Client: A strand glutamate in my target, a cyclic nucleotide-binding protein, hydrogen-bonds to the backbone of my nanobody's CDR3 loop.

The target is: MKFHHIFRNWKDICEVDAGQVIFAEGDPADAMYFILSGEVELNLGGESFAVESSDGMIGETALLGSGSRSGTATARTDARLARLDREQLRQLMGSDTDFALHVMAGFANRLRAVDTFISTHLGHKPRDAG

The starting nanobody is: EVQLVESGGGLVQPGGSLTLSCAASGFTFSGHLMAWYRQAPGKKRELVAGILTPLLTAYMDSVKGRFTISRDNAKNSVYLQMNSLRAEDTAVYYCATLVLLGLFGKYDPDNLLWGQGTLVTVSS

The two are predicted to dock like this:
């Protein structure tokens, strides 16, 4: 599902080149970003852990919780991002139910990743010799 | 530098107890899945326990009721309380993180951030 109608006239659009760092782990956070086009790689300690693309979001955890970036976001391709502060996010989630459901689907996907991890690792119960 | 550092290992008699600690430095582990693994000599590394929230924990069958995983996000730490220890629990114990940085991307369940390990020896 595309949210083009929300961001058509969005004022705070960031255009970033491939290889550009959007934010670094440990940075203070005052905004999150919605990905309009391109791919963004999420790193911790120099290793890649996820790639987000169109209709994806980055930086949401710092804005909604901790206040500092939990990883580094680097543009993998040229990318266009809509920047949202906390008040803009609050208003958008309150006024656009499909956007709010999209945000919830993202967190549901994260919980599904935890379920997959548990079933993969605990389902491979080690067998002692003998 | 991003690190997980385990402590609290040692020599303990069967039936005894130990508490392992793992501290994260160079990152905040809030929002990430934390886990304890162990590796006995000549054996594969195995998941012992995992925690996302205090209400979302998982344990391998052989440690259920004996081990308790917990986390303190304010101290950037995770703990493993080990009770009723057995000789079979002798292993190097590793702290690990499944890094949860994206909302819609696929996660590789085998791509973890690892600590250096702490030795637990259960012997009379």
């Amino acid at each position: 599902m595309k949210f083009h109608h929300i961001f058509r006239n969005w004022k705070d659009i960031c255009e970033v080149d491939a290889g550009q760092v959007i934010f670094a782990e440990g940075d203070p956070a005052d905004a999150m970003y919605f990905i309009l086009s391109g791919e963004v790689e999420l790193n911790l300690g120099g290793e890649s852990f996820a790639v987000e693309s169109s209709d994806g979001m980055i930086g949401e955890t710092a804005l909604l919780g901790s206040g500092s970036r939990s990883g580094t976001a680097t543009a993998r391709t040229d990318a266009r991002l809509a920047r949202l502060d906390r008040e803009q996010l609050r208003q958008l989630m309150g006024s656009d139910t499909d956007f709010a459901l999209h945000v919830m689907a993202g967190f549901a996907n994260r919980l599904r990743a935890v379920d997959t991890f548990i079933s993969t690792h605990l389902g491979h119960k080690p067998r002692d010799a003998g | 530098e991003v690190q997980l550092v385990e402590s609290g290992g040692g020599l303990v008699q069967p039936g005894g107890s130990l508490t392992l600690s793992c501290a994260a430095s160079g990152f905040t582990f809030s929002g990430h899945l934390m886990a304890w693994y162990r590796q006995a000599p000549g054996k594969k590394r195995e998941l012992v326990a995992g925690i996302l929230t205090p209400l979302l924990t998982a344990y391998m069958d052989s440690v259920k009721g004996r081990f308790t995983i917990s986390r303190d996000n304010a101290k950037n730490s995770v703990y493993l309380q080990m009770n009723s220890l057995r000789a079979e629990d002798t292993a190097v114990y590793y702290c690990a993180t499944l890094v949860l940085l994206g909302l819609f991307g696929k996660y590789d369940p085998d791509n973890l951030l690892w600590g250096q390990g702490t030795l637990v020896t259960v012997s009379s």

Consultant: That is target Glu52, numbering each chain sequentially rather than by an antibody scheme. All structures and binding effects here are a prediction model's plausible guesses, not measurements. Each variant is compared with the reference, the best design so far.

Client: What does p.Gly102Tyr/p.Gly105Gln/p.Pro109Ser do in CDR3?

Consultant: Predicted binding is weaker. The glycine backbones originally bond to target Arg110, Glu52 and Asn109, while the proline grazes a helix. The variant has no reliable placement, perhaps because added side chains crowd the loop.

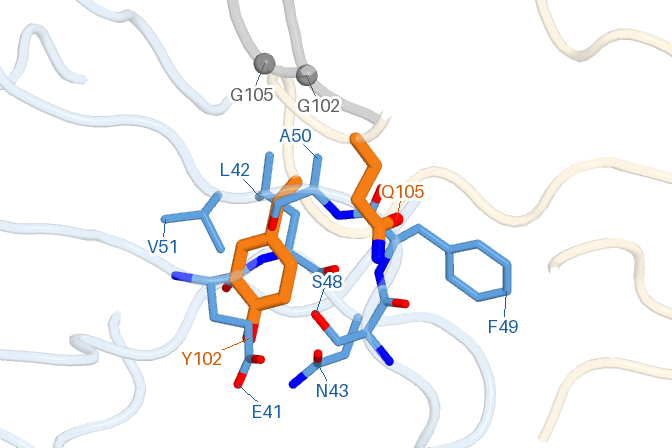
Replacements p.Gly102Tyr/p.Gly105Gln overlaid on the earlier pose near target Phe49 and Val51, with old side chains gray, new ones orange and target residues blue. These views use one predicted model apiece and draw its polar contacts as dashes; the text follows the consensus of the predictions, so the two can differ.

Client: And p.Ala35Tyr in CDR1?

Consultant: It scores below the reference. The alanine has no consistent target contact, yet tyrosine leaves the docking uncertain. Contacts don't explain this.

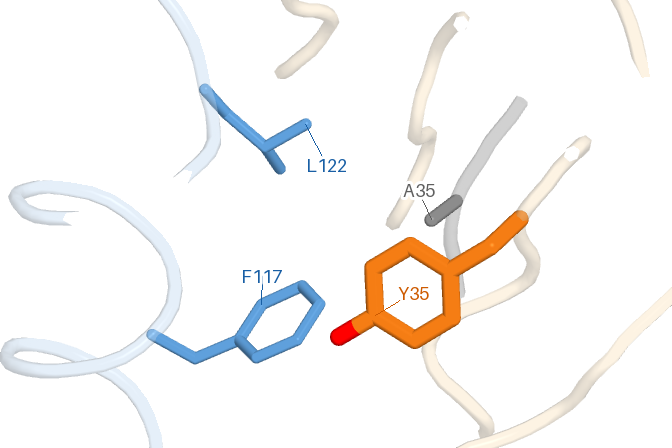
Replacement p.Ala35Tyr near target Phe117 and Leu122.

Client: What about p.Tyr59Ile/p.Leu103His?

Consultant: The pair is predicted to be harmful. CDR2's Tyr59 only brushes target Leu122, but CDR3's Leu103 nestles against target Met57, Glu60, Gly106 and Phe107. No convincing complex emerges; histidine may be too polar there.

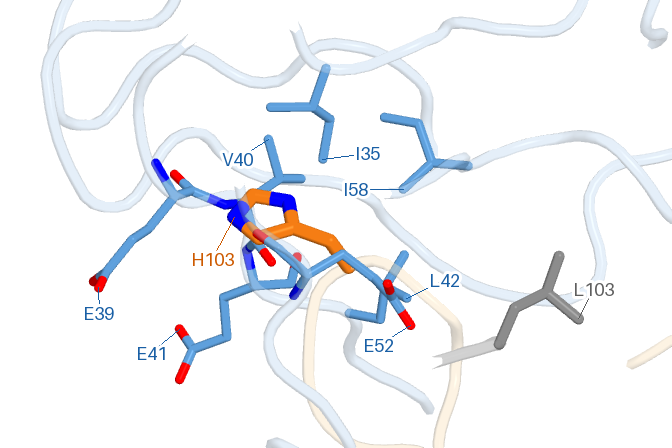
Replacement p.Leu103His overlaid on the earlier pose near target Leu42 and Glu52.

Client: How does p.Leu100Ile/p.Leu103Phe fare?

Consultant: It is computed to be unfavorable. Binder Leu100 normally rests on target Arg110, and Leu103 by target Met57 and Phe107. The pose becomes uncertain although both replacements are hydrophobic, suggesting that shape matters too.

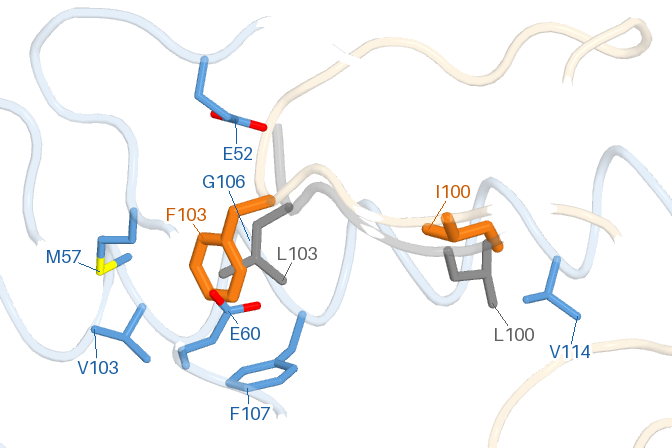
Replacements p.Leu100Ile/p.Leu103Phe near target Met57, Phe107 and Val114.

Client: And p.Ala58Tyr in CDR2?

Consultant: Predicted binding is stronger, making this the reference. Alanine scarcely reaches target Ile118, whereas tyrosine lies against it and hydrogen-bonds to target Asp115. Binder Leu33 also gains contact with that isoleucine. A hydroxyl-tipped ring plausibly suits this partly greasy, partly charged helix.

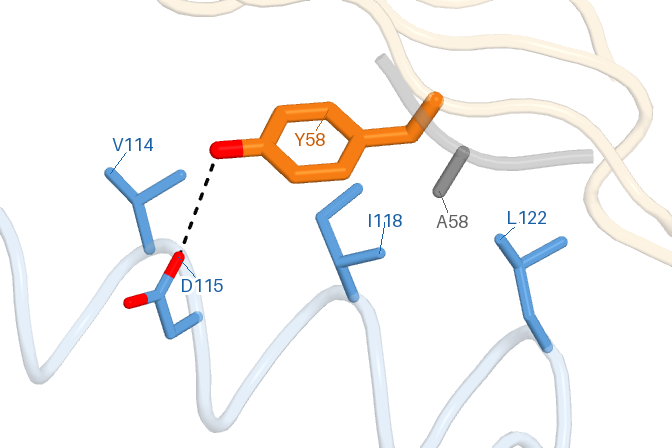
Replacement p.Ala58Tyr near target Asp115 and Ile118.

Client: What happens with p.Phe27Asp/p.Gly102Thr?

Consultant: It scores far below the reference. CDR1's Phe27 had covered target Leu44, and binder Gly102 had bonded to target Arg110; now no dependable pose appears. Charge beside leucine or branching in the loop could be responsible.

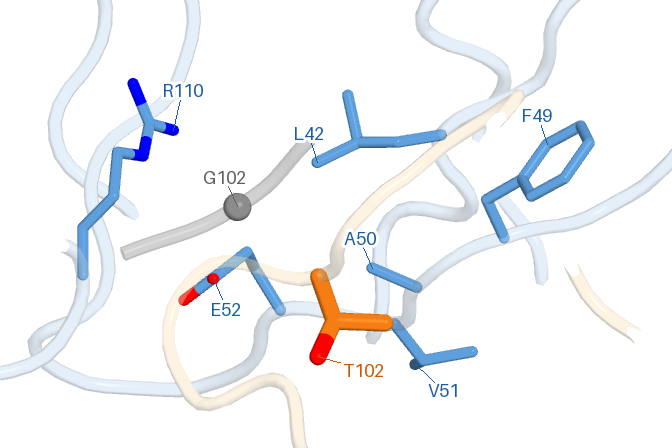
Replacement p.Gly102Thr overlaid on the earlier pose near target Glu52 and Arg110.

Client: And p.Gly26His/p.Asn111Lys?

Consultant: Together they are predicted to be helpful, and both are kept. In CDR1, histidine skims target Glu25 just as glycine does. In CDR3, lysine preserves the contacts with target Phe49 and the Ser48 backbone while also reaching Glu47. Complementary charge may help, though neither replacement is isolated.

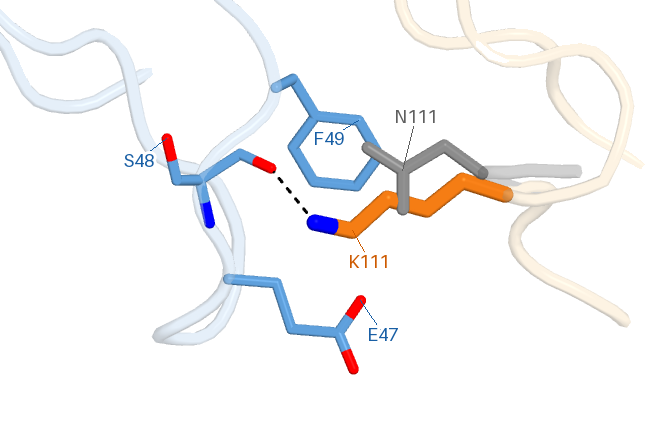
Replacement p.Asn111Lys near target Glu47, Ser48 and Phe49.

Client: What of p.Leu33Tyr/p.Phe104Ser/p.Leu112Tyr?

Consultant: Predicted binding is much weaker. In the reference, both leucines meet target Phe117, and binder Phe104 sits against target Gly56, Met57, His102 and Gly106. The variant cannot be placed reliably. Serine may leave a cavity, or the tyrosines may crowd the helix.

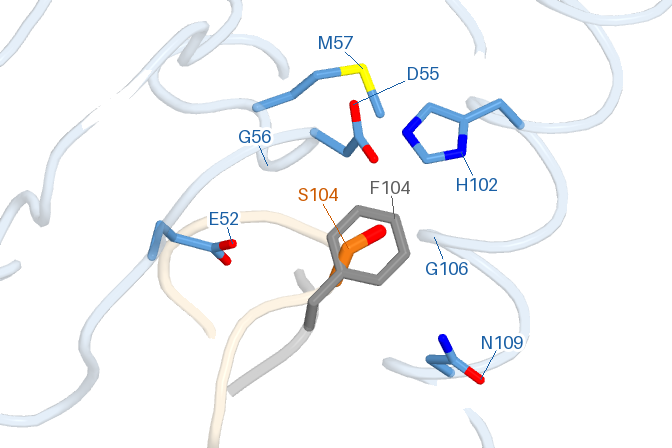
Replacement p.Phe104Ser near target Met57, His102 and Gly106.

Client: How about p.Ser30Glu/p.Val99Pro?

Consultant: This scores above the reference and succeeds it. Where CDR1's serine hardly reaches, glutamate contacts target Gly65 and hydrogen-bonds to Ser66, including its backbone. Proline retains valine's packing against target Leu44 and Phe49, and binder Val2 and Thr28 gain contacts. Longer polar reach or a stiffer CDR3 could contribute.

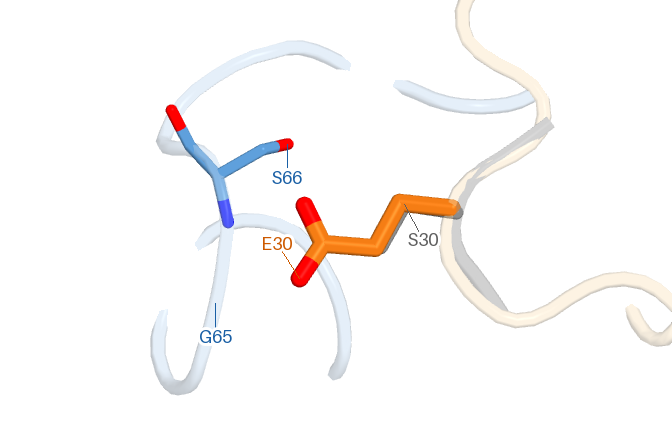
Replacement p.Ser30Glu near target Gly65 and Ser66.

Client: And p.His26Gly/p.Gly31Trp/p.Pro109Met?

Consultant: The set is predicted to be harmless but no better, so it is not adopted. CDR1's tryptophan adds packing against target Thr61, Leu64 and Gly65, methionine adds target Ala113, and binder position 26 stays marginal. Binder Val2 and Thr28 lose contacts, possibly offsetting the gains.

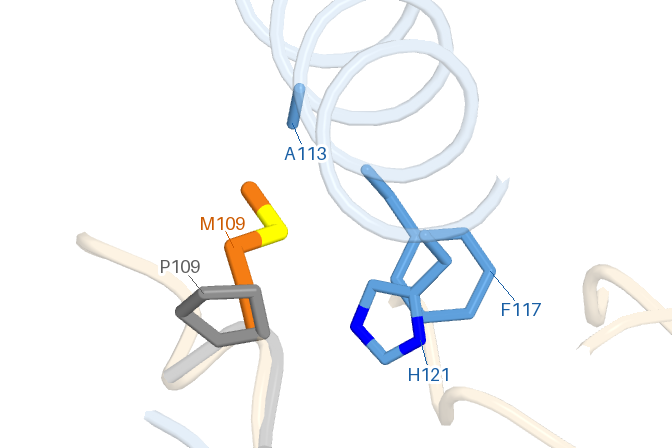
Replacement p.Pro109Met near target Ala113, Phe117 and His121.

Client: What does p.Phe104Asn/p.Gly105Arg do?

Consultant: It is computed to be unfavorable. Both positions lose their backbone bonds to target Glu52, and the ring's packing against target Met57, His102, Ala105 and Gly106 disappears. The new residues make only glancing contact, suggesting that this polar pair cannot seat the loop tip.

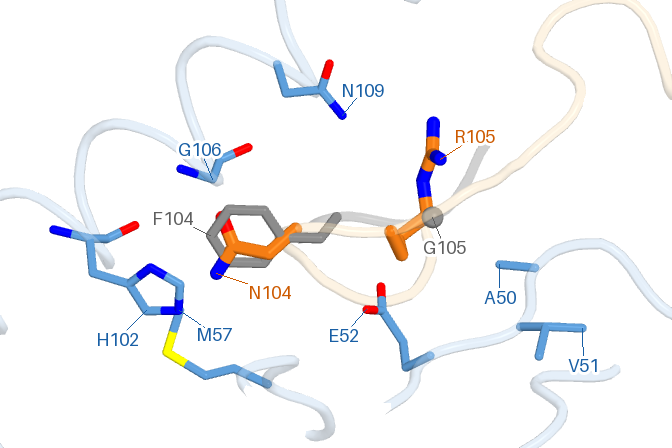
Replacements p.Phe104Asn/p.Gly105Arg near target Glu52, Met57 and Asn109.

Client: And p.Glu30Ser/p.Tyr58His?

Consultant: Predicted binding is weaker. Serine gives up the hydrogen bonds to target Ser66, while histidine still meets target Ile118, by now the tyrosine's only steady partner. That points toward the glutamate mattering, without proving it.

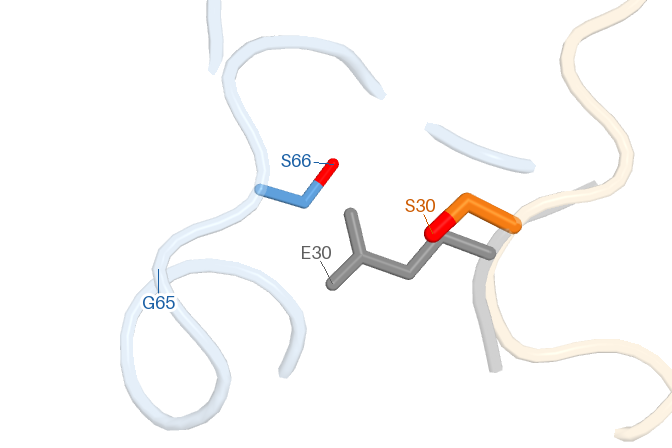
Replacement p.Glu30Ser near target Gly65 and Ser66.

Client: What about p.Tyr58Pro/p.Leu101Tyr/p.Lys106Ile?

Consultant: It scores below the reference. Binder Tyr101 adds hydrogen bonds to the backbone of target Leu42, Asn43 and Leu44, proline keeps the contact with target Ile118, and isoleucine stays peripheral. However, binder Thr28 and Leu52 lose target Ser70 and Val114 respectively, so the new bonds may come with a poorer overall fit.

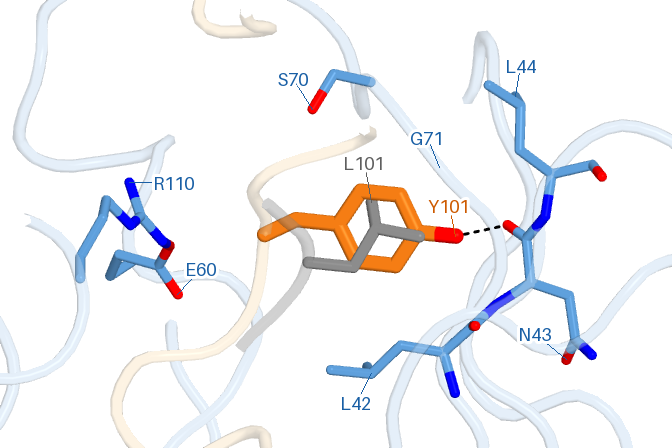
Replacement p.Leu101Tyr near target Leu42, Asn43 and Leu44.

Client: And p.Leu100Asp/p.Tyr107Phe/p.Leu113Trp, all in CDR3?

Consultant: That is predicted to be very harmful. In the reference, these residues respectively touch target Arg110 and Val114, Ala50 and Ala113, and Leu44. No trustworthy pose remains. Burying aspartate may be costly even beside arginine, though tryptophan's bulk is another suspect.

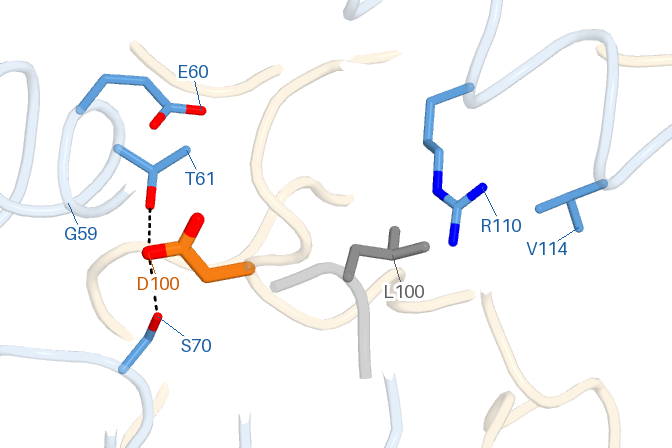
Replacement p.Leu100Asp near target Glu60, Arg110 and Val114.

Client: How does p.Lys106Arg/p.Tyr107Met/p.Pro109Met fare?

Consultant: It is computed to be favorable and becomes the reference. Binder Arg106 and Asp108 gain backbone-to-backbone bonds with target Val51 and Phe49. Binder Met107 packs less than the tyrosine, and Met109 trades target Phe117 and His121 for Ala113. Strand-like pairing may outweigh the lost contacts and the arginine's closeness to positively charged target Arg76.

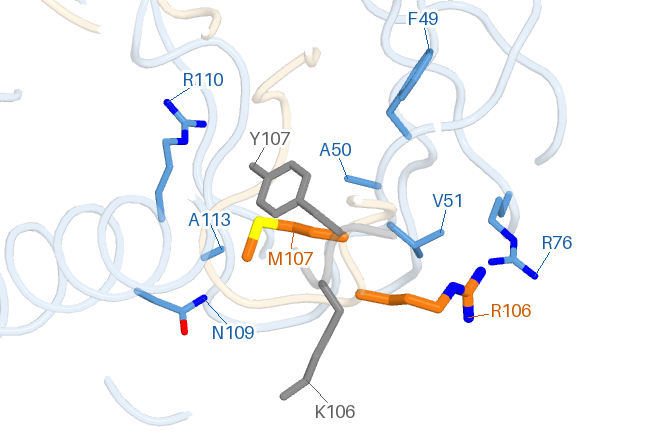
Replacements p.Lys106Arg/p.Tyr107Met near target Phe49, Val51 and Arg76.

Client: And p.Gly102Tyr/p.Lys111Val?

Consultant: Predicted binding is far weaker. Tyrosine keeps the backbone bond to target Arg110 and adds packing against Ala50 and Glu52. Valine forfeits lysine's salt bridge to target Glu47 and its hold on Ser48 and Phe49, while binder Tyr37 loses its bond to target His121. Either replacement could be responsible.

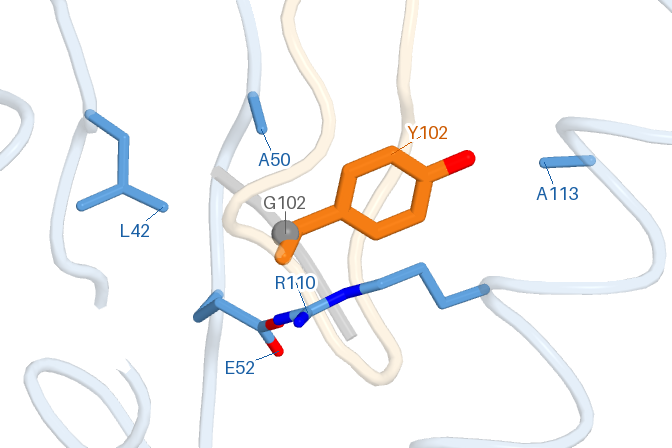
Replacement p.Gly102Tyr near target Ala50, Glu52 and Arg110.

Client: What happens with p.Thr28His/p.Leu52Trp?

Consultant: It scores about level with the reference, which stays. CDR1's histidine exchanges packing against target Ser70 for hydrogen bonds to Glu25, and CDR2's tryptophan covers target Arg110, Leu111 and Val114, where leucine makes little contact. Binder Leu33 and Leu100 lose helix contacts, so the changes may cancel.

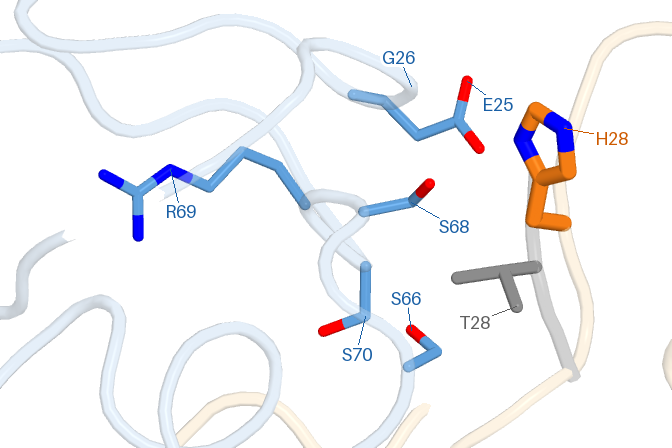
Replacement p.Thr28His near target Glu25 and Ser70.

Client: And p.Phe27Ile/p.Glu30Ala/p.Leu101Phe?

Consultant: The combination is predicted to be harmful. Isoleucine still meets target Leu44, which the new phenylalanine also reaches, but alanine loses the bonds to target Ser66. Binder Leu103 and Phe104 also lose packing against target Arg110 and Met57, perhaps because the larger neighbor shifts the loop.

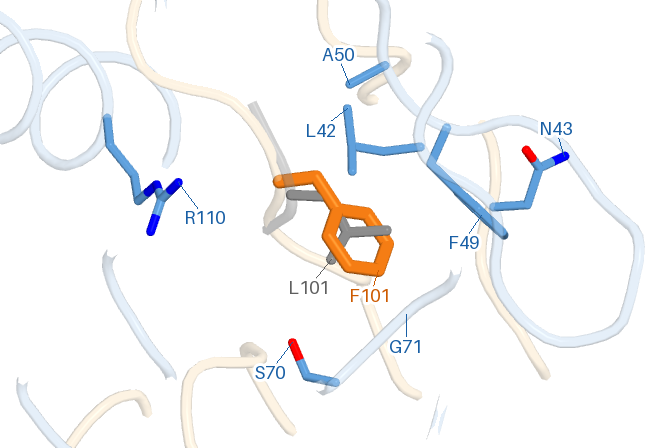
Replacement p.Leu101Phe near target Leu42, Phe49 and Ser70.

Client: Which design comes out best?

Consultant: The one carrying p.Gly26His/p.Ser30Glu/p.Ala58Tyr/p.Val99Pro/p.Lys106Arg/p.Tyr107Met/p.Pro109Met/p.Asn111Lys. Its predicted binding is far stronger than the starting nanobody's, and its interface is modelled with confidence.

Its sequence is: EVQLVESGGGLVQPGGSLTLSCAASHFTFEGHLMAWYRQAPGKKRELVAGILTPLLTYYMDSVKGRFTISRDNAKNSVYLQMNSLRAEDTAVYYCATLPLLGLFGRMDMDKLLWGQGTLVTVSS

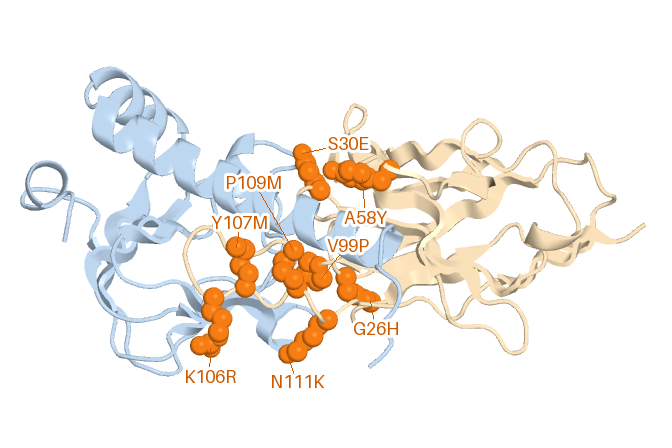
The whole final complex, with the target pale blue, the binder pale orange and side chains that differ from the start as orange spheres.

Client: So what does this target want from a binder?

Consultant: The predictions favor a hydrophobic CDR3 tip whose backbone bonds to target Glu52, Asn109 and Arg110. That means leucines at binder positions 100, 101 and 103, phenylalanine at 104, and glycines at 102 and 105, followed by backbone pairing with target Val51 and Phe49.

Around that core, they favor binder Glu30 reaching target Ser66, binder Tyr58 against target Ile118, and binder Lys111 beside target Glu47, with nonpolar side chains covering target Leu44 and Phe117.

They argue against polar or bulkier residues in the tip, tyrosine at binder position 35, and shortening the side chains at 30 or 111, although most of that evidence comes from combined replacements. Extra aromatic contacts bring no predicted gain in variants that lose existing packing elsewhere.